Side-chain changes in a minibinder against a YchJ-like protein

The starting design is a 65-residue minibinder that lays two helices against a YchJ-like middle NTF2-like domain-containing protein from Bacteroidota. All the complexes described here are computed models, and the binding outcomes are predictions drawn from them, with nothing measured.

Target sequence: MEKCPCGLPNSYEACCGVFHNSFKHAPTAALLMRSRYAAYVLGKIDYLWETTHVSTRHFHDKVSMKQWAEQSTWLQLQILEVGTQKVRFKAFYLDEKGQNQTHHEASNFVYEAGKWYYVDGIFL

Starting binder: MSSRVRRIVRQIGGIVARLAKAGDHRSFEDFLREIREYARERNGFSDEEVEEVEEALRRRFERLQ

From the binder's first helix, Arg4 meets target Phe123, Arg7 lies against target Trp68, and Gln11 and Ile15 sit along the target loop that holds Phe59, His60 and Asp61. The second helix gathers Phe31, Glu34, Ile35 and Tyr38 around target Phe59, then places Arg42 and Asn43 beside the target strand running from Asp120 to Phe123. Each variant is compared with its parent, the best design up to that point.

In the N43Y variant, the binder's predicted hold on the target is weaker. Binder Asn43 hydrogen bonds to the backbone of target Gly121, and it both rests against target Phe123 and pairs with its backbone. With tyrosine, the binder cannot be placed reliably. A large ring probably does not fit where a short amide reaches the strand.

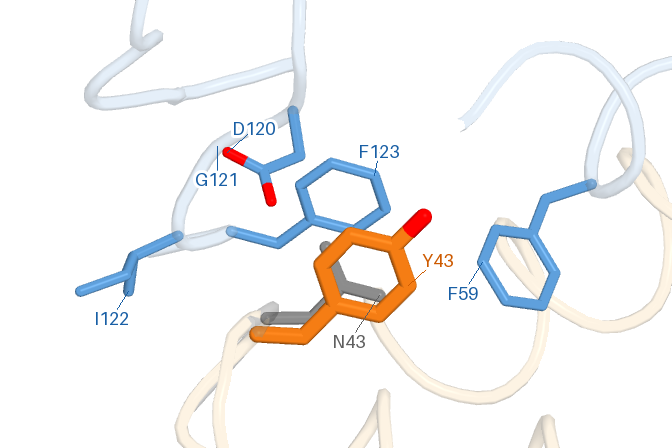
N43Y near target Phe59 and Asp120 through Phe123, with the old side chain gray, the new one orange and target residues blue. Throughout, dashed lines are the polar contacts of just the one model drawn; only those that persist from model to model count as bonds in the text.

Under I15T, the predicted affinity moves upward. Binder Ile15 packs against target Phe59, His60 and Asp61, whereas threonine hydrogen bonds to Asp61 through both side chain and backbone. Binder Gly14 also gains a backbone hydrogen bond to that aspartate and binder Ile12 settles onto target Phe59, although binder Arg18 loses its salt bridge to Asp61. A small hydroxyl-bearing residue seems a better neighbor for the carboxylate than a hydrocarbon. This variant becomes the parent.

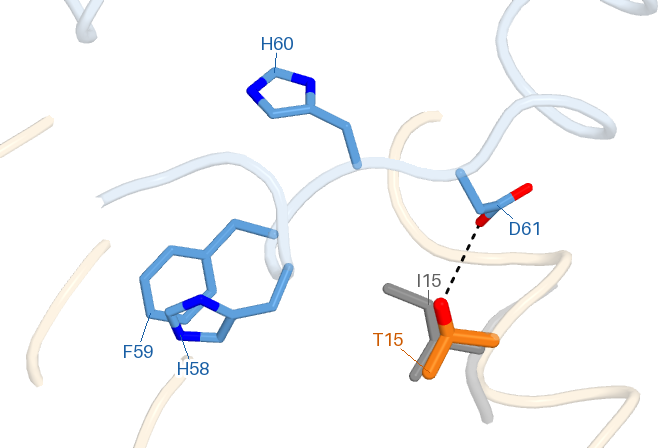
I15T beside target His58, Phe59, His60 and Asp61.

In the model, G44M renders the binder far less sticky toward the target. Binder Gly44, in the loop after the second helix, only grazes target Ile122, and the methionine version has no dependable binding arrangement. Glycine may be needed for its small size or for the backbone angles it allows as the helix ends.

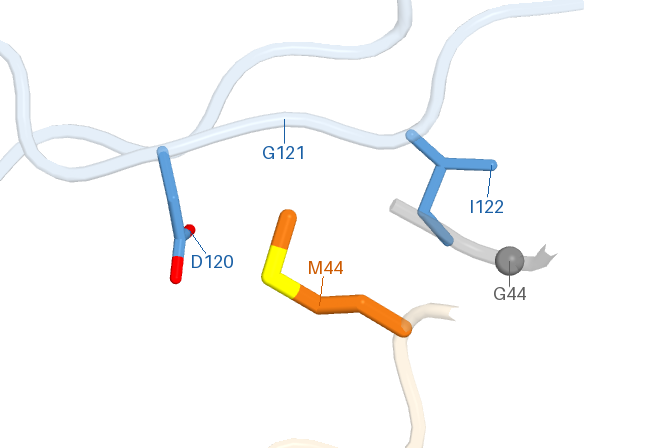
G44M with target Asp120, Gly121 and Ile122.

What F31M does to predicted binding is weaken it. In the parent, binder Phe31 brushes target His58 and Phe59, while methionine makes no lasting contact. Elsewhere, binder Arg10 trades its salt bridge with target Glu96 for packing against Trp68, and binder Ile12 picks up target His60. Backbone hydrogen bonds from binder Gln11 to target Ser64 and from binder Asn43 to target Phe123 disappear, so the ring may help position the helices.

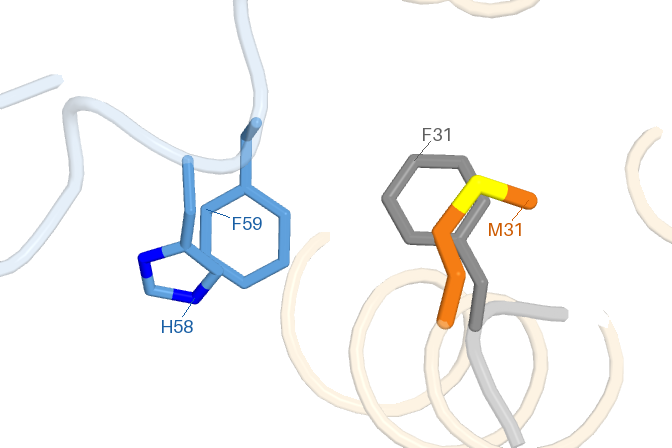
F31M next to target His58 and Phe59.

In the I8V variant, the binder's computed grip is weaker. Ile8, on the binder's first helix, has only glancing contact with target Phe123, and the smaller valine actually packs against that ring. The contacts do not explain the loss.

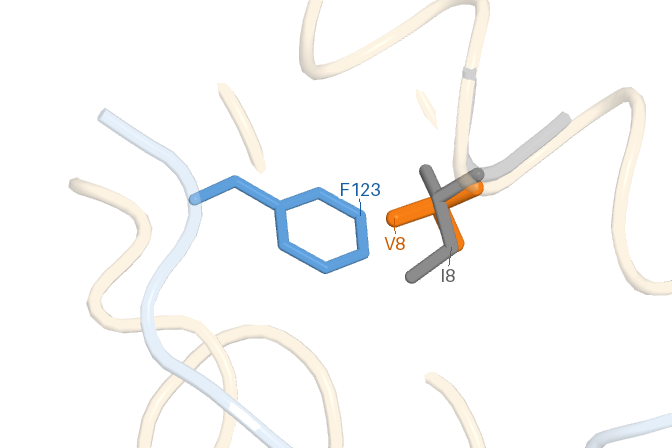
I8V alongside target Phe123.

Under R42G, the predicted affinity drops sharply. Binder Arg42 lies against target Asp120 and forms a salt bridge with it. Glycine can do neither, and the model finds no convincing placement for the binder. Losing the charge pair is a likely cause, though glycine may also loosen the helix.

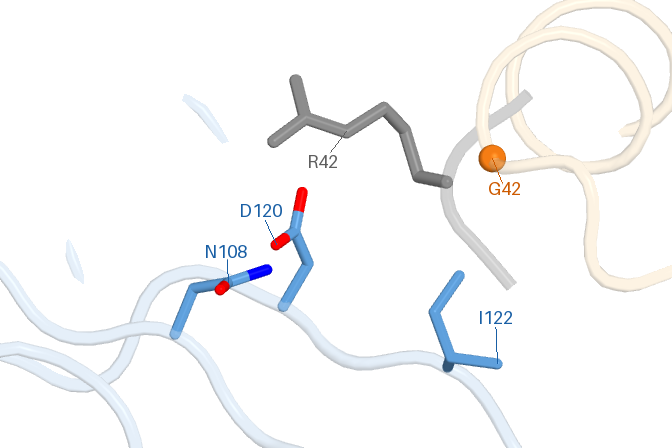
R42G laid onto the parent's pose, with target Asn108, Asp120 and Ile122.

R4M is predicted to make the binder much less sticky. Binder Arg4 rests on target Phe123 and hydrogen bonds to its backbone, and with methionine the docking becomes uncertain. Methionine is long and flexible too, but its side chain cannot donate a hydrogen bond, which suggests that arginine's polar, charged tip matters here.

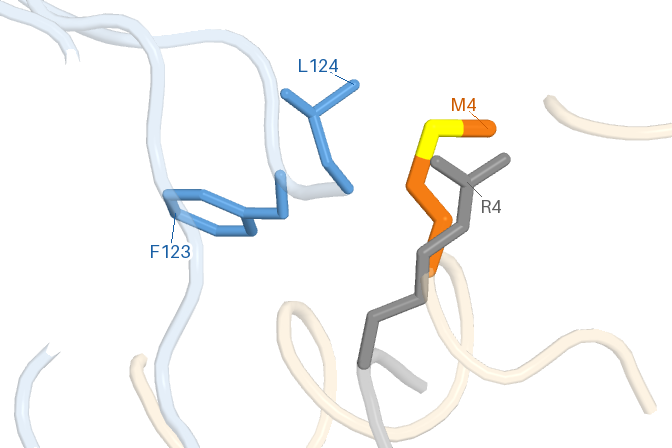
R4M near target Phe123 and Leu124.

The expected effect of T15S is to weaken binding. Binder Thr15 hydrogen bonds to target Asp61, while serine only skims His60 and Asp61, and new packing between binder Arg10 and target Trp68 does not make up for it. Since threonine beats both isoleucine and serine, the position seems to want a hydroxyl together with a branch that holds it in place.

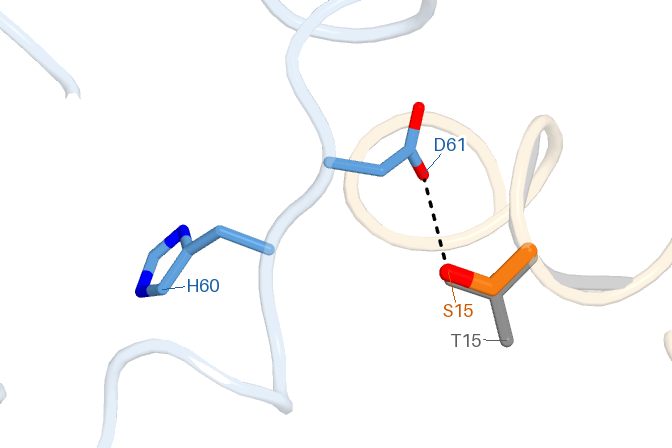
T15S beside target His60 and Asp61.

In the Q11T variant, the modelled hold on the target is far weaker. Binder Gln11 hydrogen bonds to the backbone of target Phe59, leans on His60 and makes a backbone hydrogen bond with Ser64. Threonine yields no trustworthy complex. It is polar as well, but probably too short to reach from the helix to the target loop.

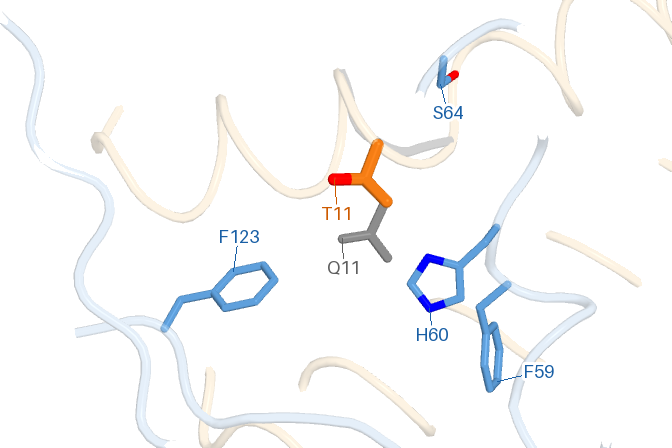
Q11T among target Phe59, His60, Ser64 and Phe123.

Under N43Q, the computed affinity moves downward. Glutamine keeps the hydrogen bond to target Gly121 and the packing against Phe123, but the backbone pairing with Phe123 goes, as does a hydrogen bond from binder Thr15 to target Asp61. The extra methylene plausibly pushes the binder's backbone off the strand. Together with the tyrosine result, this points to a site sized for asparagine.

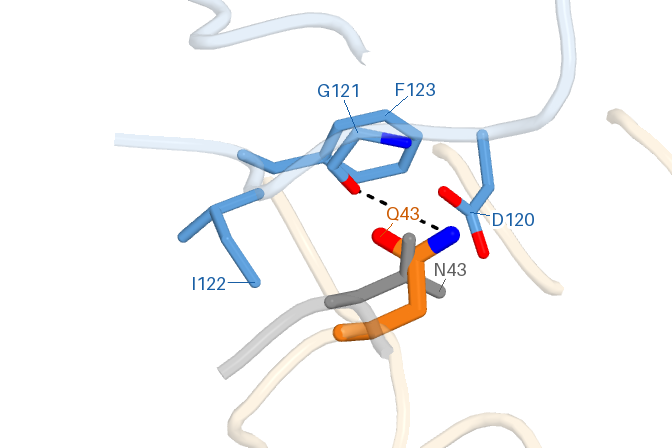
N43Q along target Asp120, Gly121, Ile122 and Phe123.

By prediction, R42N leaves the binder far less sticky toward the target. Binder Arg42, the partner of target Asp120, gives way to a short neutral amide, and no well-defined complex emerges. Asparagine and glycine both cost a great deal, so reach and positive charge look more important than simply having a polar side chain.

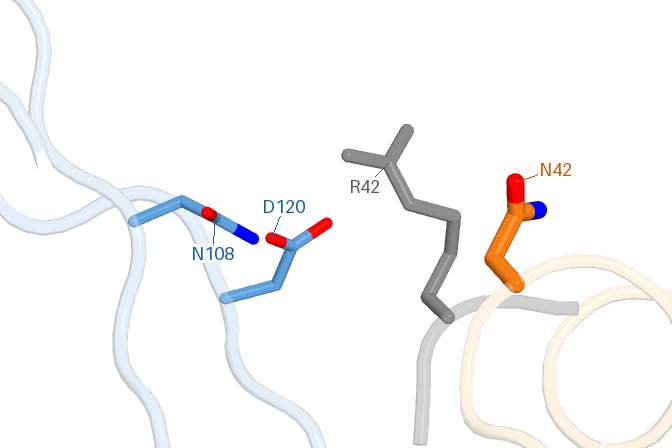
R42N superimposed on the parent's pose, with target Asn108 and Asp120.

What R7H does to predicted binding is strengthen it greatly. In the parent, binder Arg7 lies against target Trp68 and His103. Histidine keeps both and adds Phe123, while binder Arg10 gives up its salt bridge to target Glu96 and packs against Trp68. A compact ring probably fits among these aromatic side chains better than a long, flexible cation. The parent now carries I15T and R7H.

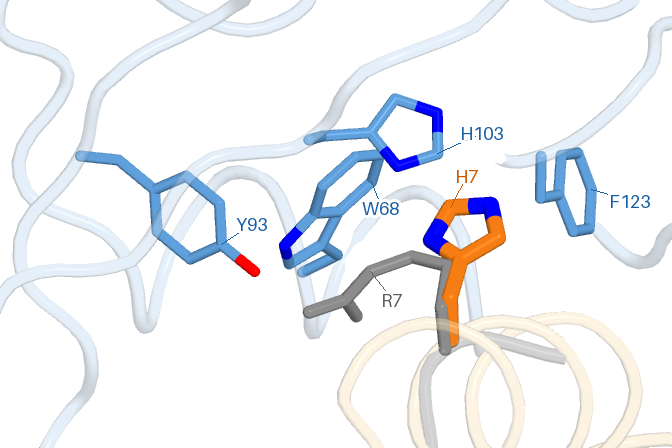
R7H among target Trp68, Tyr93, His103 and Phe123.

In the F45L variant, the binder's predicted hold is stronger. Phe45, in the binder's loop, packs against target Phe123, which leucine hardly reaches. Less contact does not by itself explain a gain, though the smaller residue might ease crowding around that ring. F45L is carried forward in the new parent.

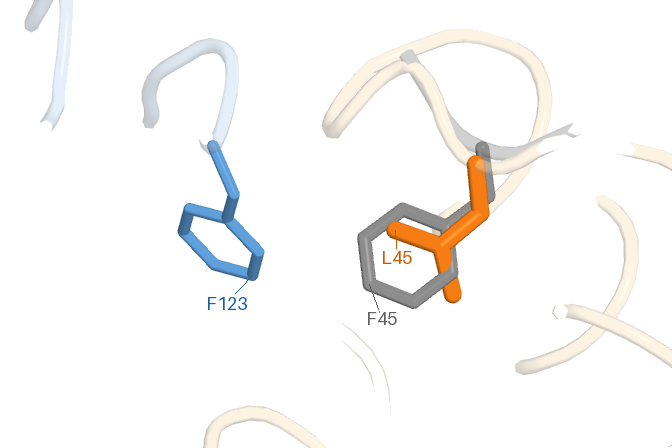
F45L next to target Phe123.

Under E34D, the computed affinity stays about where it is. Either acid at this position on the binder's second helix rests against target Phe59, so the contact appears to tolerate a shorter side chain. The parent keeps glutamate.

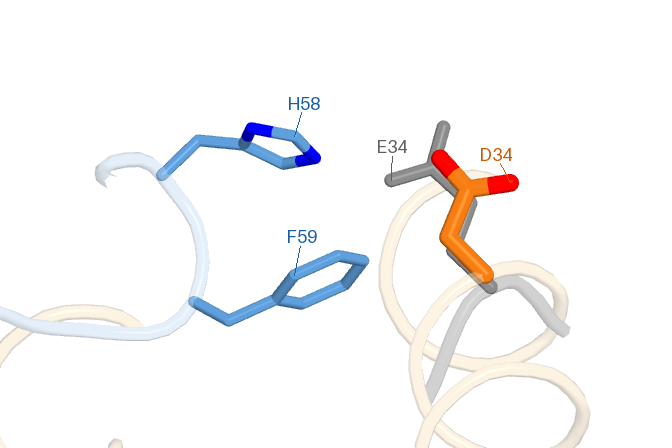
E34D with target His58 and Phe59.

As modelled, F31Y makes the binder neither appreciably more nor less sticky. Binder Phe31 lightly touches target His58 and Phe59, while tyrosine packs against His58 and hydrogen bonds to its backbone. The new bond may only repay the cost of taking the hydroxyl out of water. Phenylalanine stays.

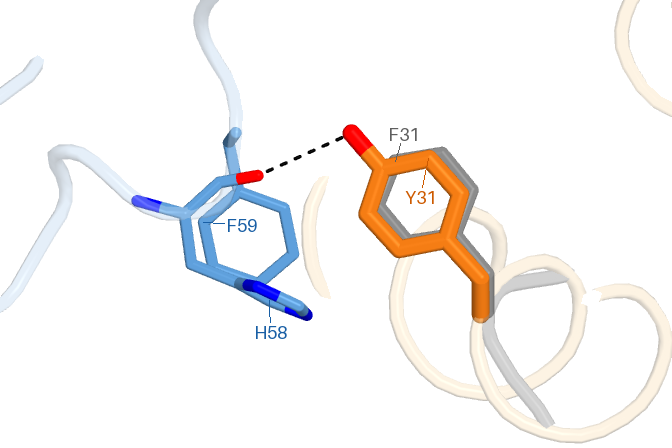
F31Y beside target His58 and Phe59.

What S3R does to predicted binding is leave it essentially as is. Ser3, near the start of the binder's first helix, has no persistent target contact, and arginine merely brushes target Thr102 and Leu124. The position is probably too peripheral to matter much, and the mutation is not kept.

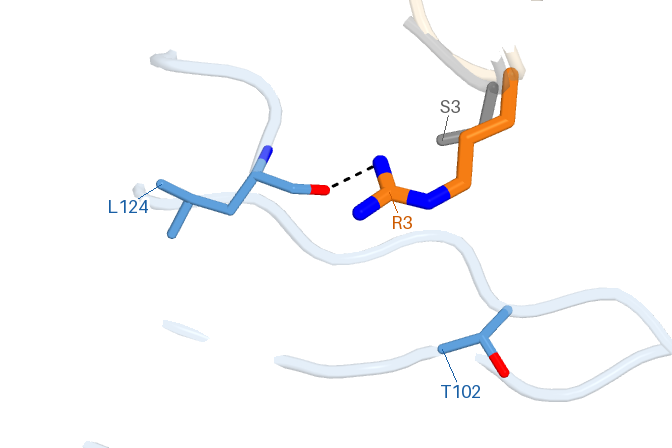
S3R near target Thr102 and Leu124.

The best design overall combines R7H, I15T and F45L. Its interface is modelled with confidence, and it is predicted to bind far better than the starting design.

Final binder: MSSRVRHIVRQIGGTVARLAKAGDHRSFEDFLREIREYARERNGLSDEEVEEVEEALRRRFERLQ

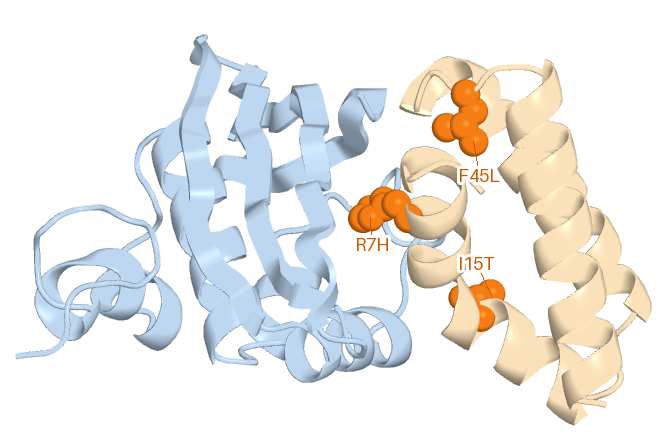
The final complex, with the target pale blue, the binder pale orange and the side chains changed by R7H, I15T and F45L as orange spheres.

Against this target, the predictions favor a compact ring, histidine, at binder position 7, where it meets target Trp68, His103 and Phe123. Along the target loop, they favor a long glutamine at binder position 11 to reach the Phe59 backbone, and threonine at 15 to hydrogen bond with Asp61. Binder Ile12, Glu34, Ile35 and Tyr38 supply the packing around target Phe59. Along the target strand, the preferred binder residues are Arg42 for the charge of Asp120, Asn43 for the backbone of Gly121 and Phe123, and Arg4 against Phe123.

Around that core, the models prefer a binder with isoleucine over valine at 8, an aromatic ring at 31, glycine at 44 and leucine over phenylalanine at 45, while positions 3 and 34 tolerate the changes tried. They argue against shortening binder residues 11 or 42, enlarging 43 or 44, or removing the charge at 4. Even conservative swaps such as T15S and N43Q cost predicted affinity, so the polar contacts appear to need the right length and shape as well as the right chemical group.